# How a minibinder sits on a phage morphogenesis protein

The starting design is an 87-residue minibinder that lays a loop and two helices against its target, a phage morphogenesis protein from Methylocystaceae.

Target sequence: MDFGVKIEVDKHDLAAISALVTGLSDFDAAPLVEEIVQLGENQTRKRIESGGPGPDGTKWSPNKEGTPILFRTGRHLHDSIASTSSGTSGEWGAAWEFAHVHQEGAVITPKSAGRLVFMLGAKRVFAKKVTIPARPFVGVSAEDAEEIKELVTDYFGRLLP

Starting binder: QLDPREFKLPRRFIFEALLNAIVGDNEEVYSYLDEVVMSYEDYEEVLRELIEAKERAKSPEELKREAVKIAKRGVERRKRRIKEEEQ

Co-folded model of the target and the binder:
């Protein structure tokens, strides 16, 4: 995962949970972590599909027509969203090395030529600069955290007698 | 970086999820527990009592009443410990 959210359950917390929930020393958090990262992946993908807002409530600017870089990178970002988990830890986010550019925003200017050259469909377009707006997609919003809590609550509900 | 890219499940989050699993939408329990800042030890004691009450309860209504009593006792216990620590 090149850019995303990492989660972990502390081993001391696992011991406390085990004592409370099972009365045994062996609470296995791996299935819970897997469910959480899959939810985080879906939350992130839906945020991109909906066009924001970001995790902190920040509204995203609309896409400007005429920049194929913005169209291609937006589709690539969406298609790169994934999750993985192992044991008591996992992550979700973008499996794409340039994903951070969309989180932070960027202004791209030519290094030596007077203009950037890129394609919009079959049409060649020239620009002095390309502005990539910041569109935060990685994070845990208040609503996301509530959904995760509901997932964990339901998980414990299945474990308790 | 660590800021938006790391989300640890803090013990309080996990304890709150476990509380929700036992007491559901029993707002009276949450109202009492909000009166103090519970230490993890005090919170753990309340959770243990709630799990035992859930196992013994004959009905959802019995659990609701017992859960409020357990929350009240836990808060009173915490308030006493805070005063003792100030001495």
């Amino acid at each position: 995962m090149d850019f995303g959210v990492k989660i972990e359950v502390d081993k001391h917390d696992l011991a406390a949970i085990s004592a409370l929930v099972t009365g045994l020393s062996d609470f296995d958090a791996a299935p819970l972590v897997e469910e959480i990262v899959q939810l985080g992946e879906n939350q992130t993908r839906k945020r991109i599909e909906s066009g924001g807002p970001g995790p902190d409530g920040t509204k995203w600017s609309p896409n400007k027509e005429g920049t194929p870089i913005l169209f291609r990178t937006g589709r690539h970002l969406h298609d790169s969203i994934a999750s993985t988990s192992s044991g008591t830890s996992g992550e979700w986010g973008a499996a794409w090395e340039f994903a951070h550019v969309h989180q932070e925003g960027a202004v791209i200017t030519p290094k030596s030529a007077g203009r950037l050259v890129f394609m919009l469909g079959a049409k060649r377009v020239f620009a002095k600069k390309v502005t990539i707006p910041a569109r935060p997609f990685v994070g845990v919003s208040a609503e996301d955290a509530e959904e995760i809590k509901e997932l964990v609550t339901d998980y414990f509900g299945r474990l308790l007698p | 970086q660590l800021d938006p890219r790391e989300f640890k499940l803090p013990r309080r989050f996990i304890f709150e999820a476990l509380l929700n699993a036992i007491v559901g939408d029993n707002e009276e329990v949450y109202s009492y527990l909000d009166e103090v800042v519970m230490s993890y030890e005090d919170y753990e004691e309340v959770l243990r009592e709630l799990i035992e009450a859930k196992e013994r309860a004959k009905s959802p209504e019995e659990l609701k009443r017992e859960a409020v009593k357990i929350a009240k006792r836990g808060v009173e216990r915490r308030k006493r410990r805070i005063k003792e620590e100030e001495q």

The binder's N-terminal loop runs beside a target strand, making backbone hydrogen bonds with its Lys6 and Glu8. Binder helix 1 covers a hydrophobic surface that includes target Ile17, Leu20, Val152 and Phe156, with salt bridges to Asp13 and Lys149. Binder helix 3 reaches target Leu20, Leu160 and Pro161.

All structures and changes in binding here are computed, not measured. Each round makes one or two swaps in the baseline, the best binder so far.

## The N-terminal loop and the target's tail

Round 1 pairs E6D with A21K, and predicted affinity stays at baseline. Binder position 6 only grazes target Lys6 with either acid. Binder Lys21 gives up alanine's contact with target Phe156 and hydrogen-bonds to the backbone of Gly157, Leu160 and Pro161. The gains and losses may cancel, and neither swap is kept.

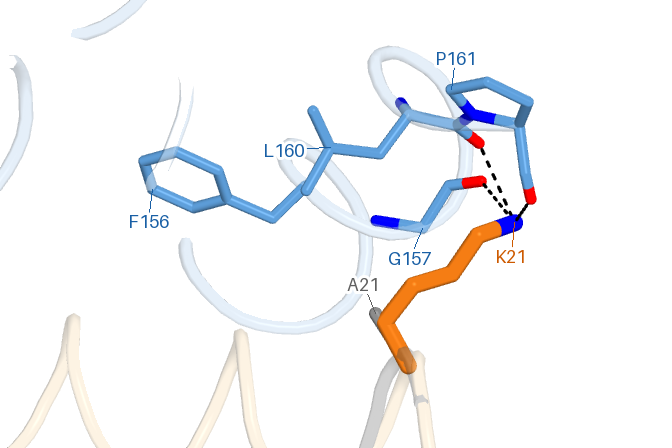
A21K beside target Phe156, Gly157, Leu160 and Pro161 (blue), with the old binder laid onto the new pose, the old side chain gray and the new one orange. Only one of the repeated predictions is pictured each time, with dashes for its possible hydrogen bonds; the discussion ignores those that don't recur across predictions.

Round 2 tries R5Q, with no real change in computed binding. Binder Arg5 rests against target Phe3, whereas glutamine meets Val138 and adds hydrogen bonds to the target backbone there and at Gly4. Such bonds may do little more than replace bonds to water. Arg5 stays.

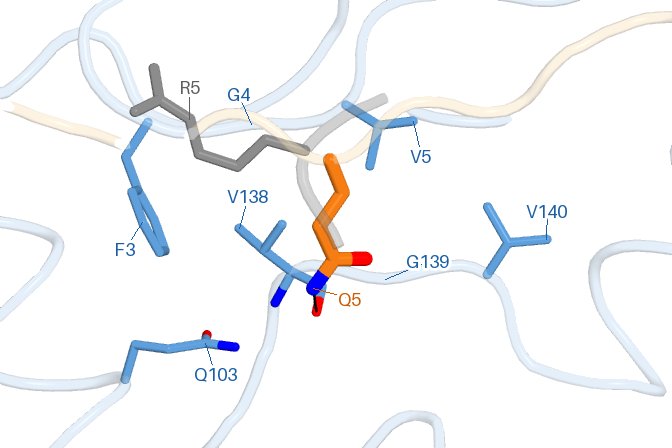
R5Q among target Phe3, Gly4, Val5, Val138 and Val140.

## Helix 1 and the surface around target Val152 and Phe156

Round 3 brings in A17E, which is predicted to weaken affinity. Binder Ala17 sits against target Val152 and Phe156, its backbone hydrogen-bonded to Thr153. Glutamate also bonds to Thr153 but trades Phe156 for Lys149, while binder Glu16 loses its salt bridge to that lysine. Partly burying a charge beside hydrophobic residues is a plausible cost, and the swap is dropped.

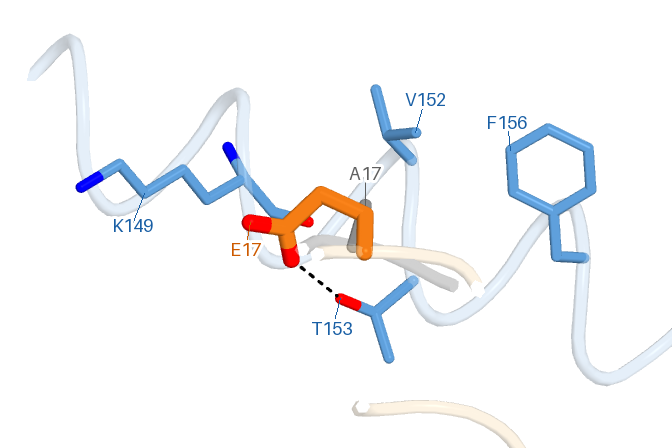
A17E with target Lys149, Val152, Thr153 and Phe156.

Round 4 combines L18F and R48T, and the modelled interface weakens. Binder Leu18 touches target Leu20, Val21 and Phe156; phenylalanine exchanges Leu20 for Ile17. Binder position 48 only skims target Leu20 before and after. The larger ring may fit less well, though the two swaps are not tested separately. Both are discarded.

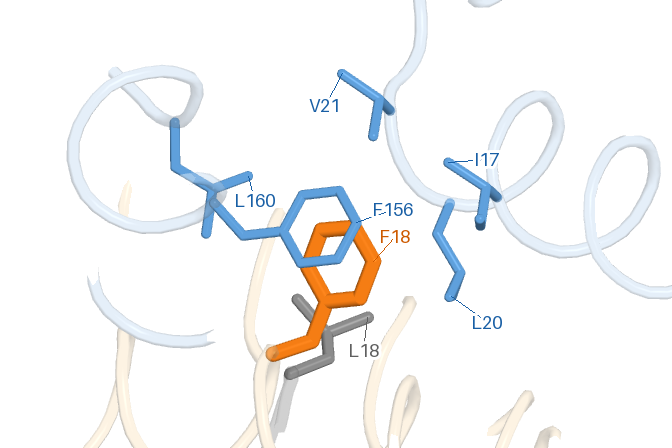
L18F amid target Ile17, Leu20, Val21, Phe156 and Leu160.

In round 5, the predicted effect of F13H is a reduction in binding. Binder Phe13 lies against target Ile148 and Lys149, while histidine finds no lasting contact. Its smaller, more polar ring is probably a poorer partner for isoleucine and the hydrocarbon stem of lysine, so Phe13 remains.

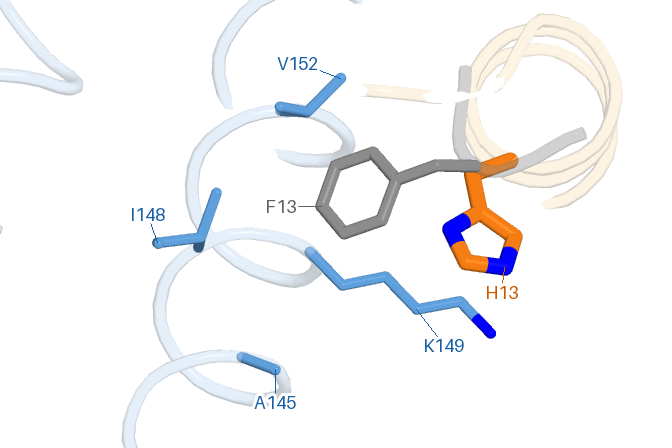
F13H near target Ala145, Ile148, Lys149 and Val152.

Round 6 swaps in A17Q, which boosts predicted binding and becomes the baseline. Where alanine touched target Val152 and Phe156, binder Gln17 lies along Lys149 and Val152 and hydrogen-bonds to Thr153. Glutamate made these same contacts, and both swaps cost binder Glu16 its salt bridge. The likely difference is charge: a neutral amide offers similar reach with a smaller penalty for leaving water.

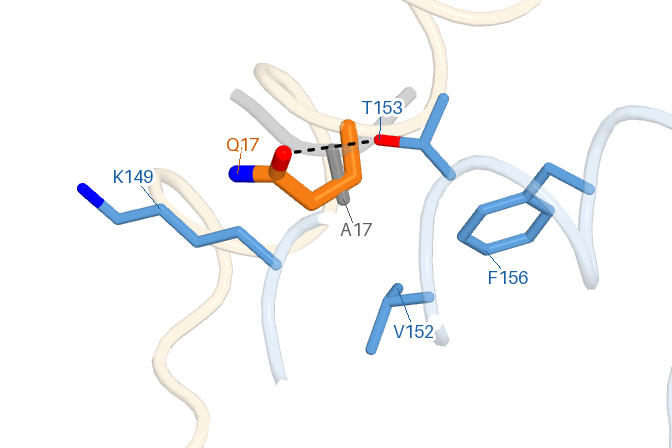
A17Q with target Lys149, Val152, Thr153 and Phe156.

## Along helix 1, from target Asp13 to Leu160

Round 7 tests R11H, which lowers predicted affinity against the new baseline. Binder Arg11 forms a salt bridge and a backbone hydrogen bond with target Asp13 and also touches Ala16. Histidine hardly reaches Asp13. Being shorter and mostly uncharged, it probably cannot stand in for arginine, which is retained.

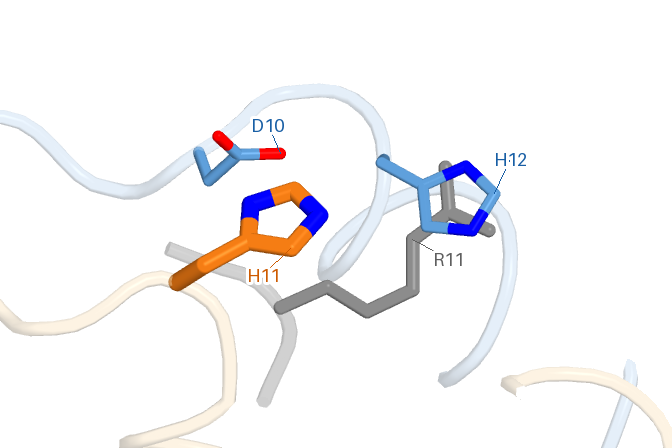
R11H near target Asp10 and His12, with the old binder laid onto the new pose.

For A21L in round 8, the computed change in binding is a large decrease. Binder Ala21 tucks against target Phe156, but leucine meets Thr153, Gly157 and Leu160 instead. Size alone is an unlikely explanation, since lysine also left Phe156 and was tolerated alongside E6D. Perhaps a flexible lysine can bend away and recover hydrogen bonds, while branched leucine crowds the site. Fitting that idea, binder Leu18 and Lys54 both lose touch with target Leu160. Alanine stays.

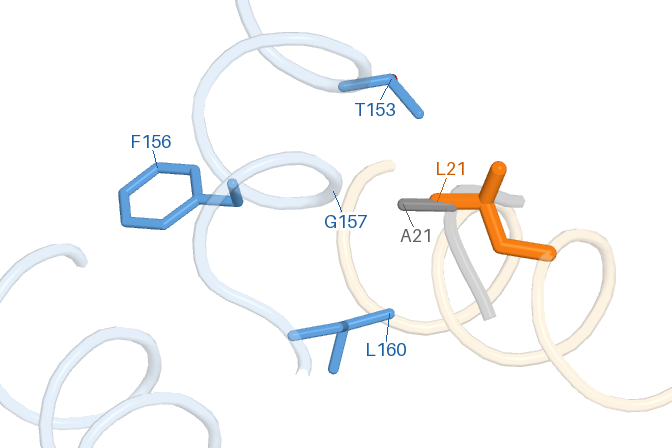
A21L beside target Thr153, Phe156, Gly157 and Leu160.

Round 9 makes I14K, which is expected to weaken affinity sharply. Binder Ile14 contacts target Ile17 and Phe156. Lysine keeps Ile17, adds Val9 and forms a salt bridge with Asp13, but loses Phe156. The salt bridge apparently cannot pay for putting a charge in a hydrophobic site, and the swap is rejected.

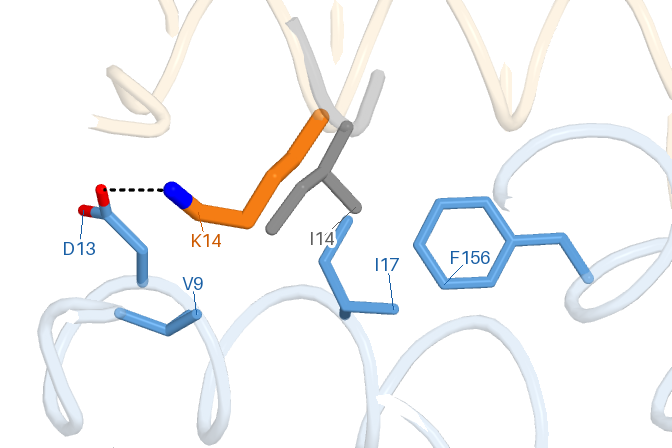
I14K among target Val9, Asp13, Ile17 and Phe156.

## The rim and centre of the helical interface

Round 10 pairs N20R with E55K, and the modelled interface strengthens. Binder Asn20 and Glu55 only brush target Thr153 and Pro161, respectively, whereas Arg20 and Lys55 settle against them. Longer side chains may cover the rim better, and positive charge may suit the nearby end of the target chain. Neither swap can take the credit alone, and both join the baseline.

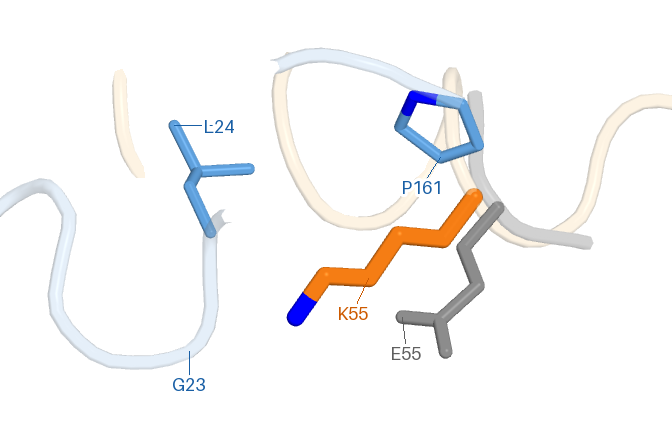
E55K with target Gly23, Leu24 and Pro161.

In round 11, the predicted effect of I14L is an improvement in binding. Binder Leu14 keeps isoleucine's contacts with target Ile17 and Phe156 and adds Asp13. Nearby, binder Phe15 gains target Ala16 and Ile17, and binder Leu18 regains target Val21. Unlike lysine, leucine keeps the site hydrophobic, and its different branching may let the helix seat more closely. It is carried forward.

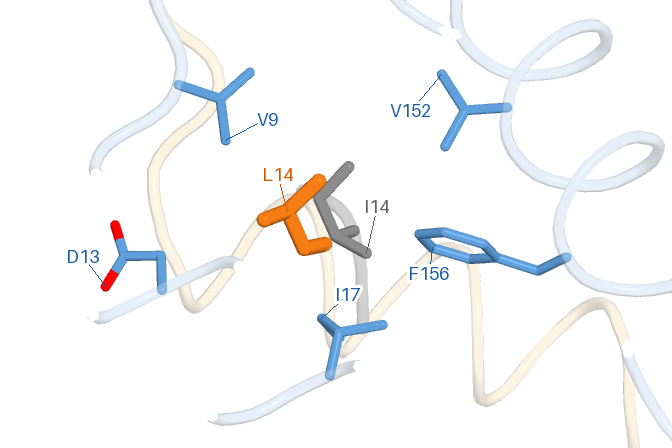
I14L among target Val9, Asp13, Ile17, Val152 and Phe156.

## The approach to helix 1 and the neighbouring helices

Round 12 swaps in P10N and R80K, leaving predicted binding about the same. Binder position 10 makes only glancing contact with target Asp13 as either residue, and position 80, on helix 4, has no stable target partner. Both appear peripheral, and the baseline stands.

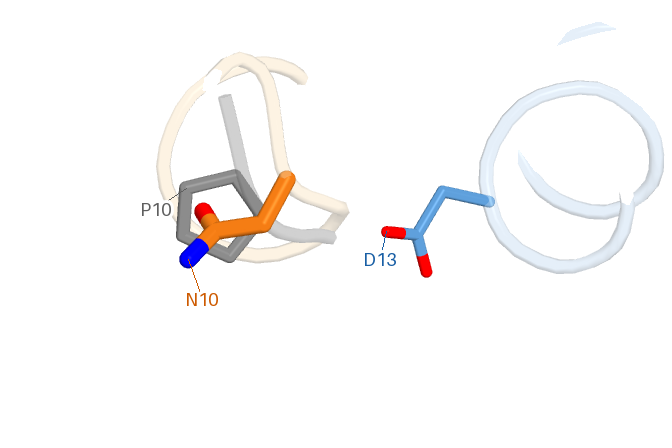
P10N next to target Asp13.

Round 13 tries I51V, which holds predicted affinity at baseline. Binder Ile51 spans target Leu20 and Leu160, while the shorter valine reaches only Leu160. Other binder residues also cover target Leu20, which may make that contact dispensable. Ile51 is retained.

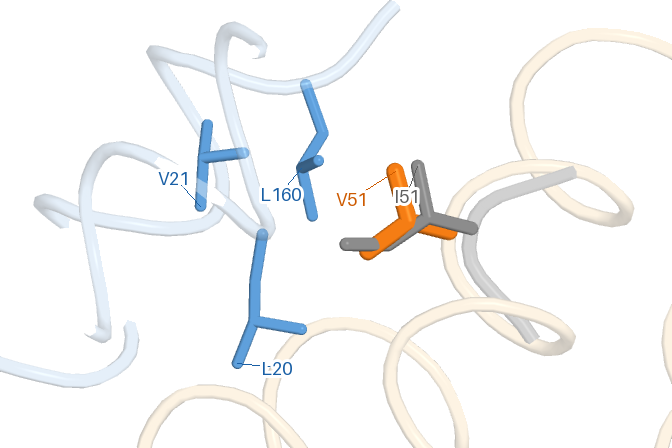
I51V with target Leu20, Val21 and Leu160.

## The loop along the target strand

For E6R in round 14, the computed change in binding is negligible. Binder Glu6 lightly touches target Val5 and Lys6, and arginine puts a like charge near that lysine. Water may screen the repulsion, or a new hydrogen bond from binder Arg5 to the backbone of target Gly4 may offset it. The swap is not kept.

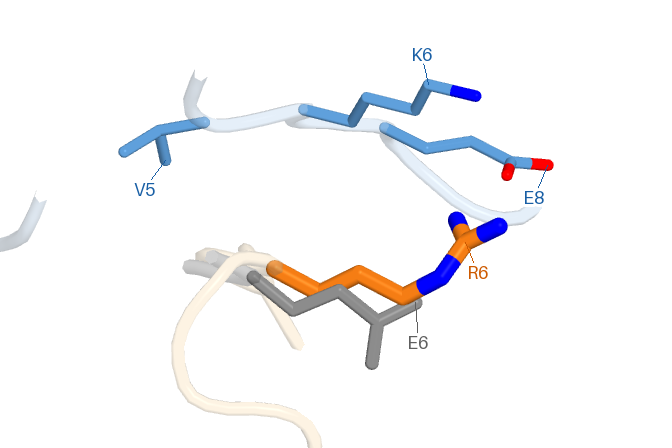
E6R beside target Val5, Lys6 and Glu8.

Round 15 makes F7L, which is predicted to leave affinity as it is. Binder Phe7 nestles against target Ile7, Val140 and Ile148, and leucine keeps only Ile7. However, the backbone bond to target Lys6 survives, and binder Leu7 and Leu9 gain backbone bonds to target Glu8. Better strand pairing may balance the lost packing. Phe7 stays.

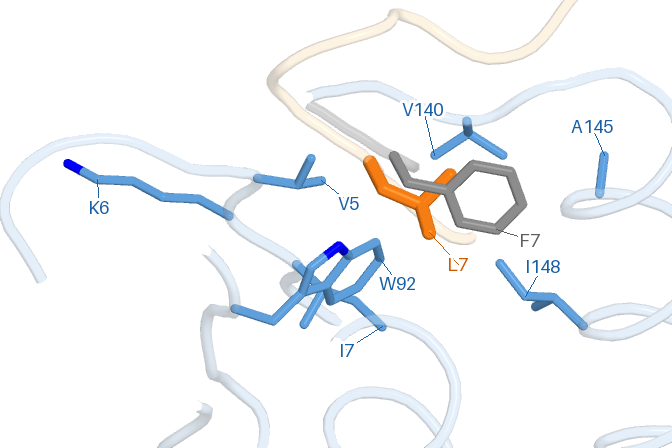
F7L among target Val5, Ile7, Trp92, Val140 and Ile148.

## The whole interface

The best design carries I14L, A17Q, N20R and E55K, and its predicted binding is far better than the start's.

Best binder: QLDPREFKLPRRFLFEQLLRAIVGDNEEVYSYLDEVVMSYEDYEEVLRELIEAKKRAKSPEELKREAVKIAKRGVERRKRRIKEEEQ

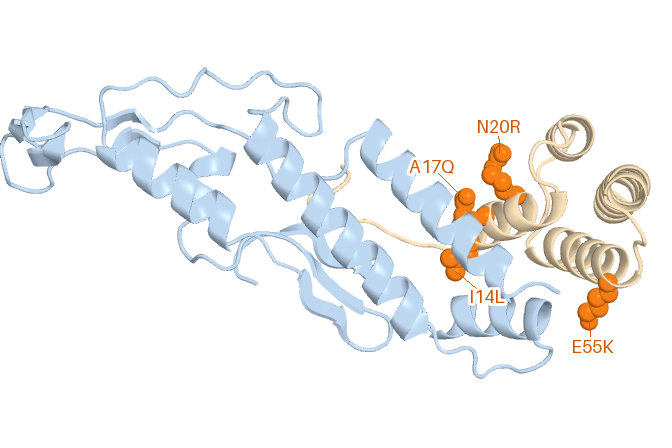
The whole final complex, with the target pale blue, the binder pale orange and the side chains that differ from the start as orange spheres.

The predictions favor a hydrophobic core on binder helix 1: phenylalanine at 13 against target Lys149 and Val152, leucines at 14 and 18 over target Ile17, Leu20, Val21 and Phe156, and a compact alanine at 21. Around that core, they favor binder Arg11 paired with target Asp13 and a neutral Gln17 bonded to target Thr153. Binder Arg20 and Lys55, tested only together, suit the rim.

The binder's loop keeps its backbone pairing with the target strand while tolerating the swaps tried at 5, 6, 7 and 10, and position 51 accepts valine. On the binder, the predictions argue most strongly against lysine at 14 and leucine at 21. They also disfavor glutamate at 17, histidine at 11 or 13, and the combination of L18F with R48T.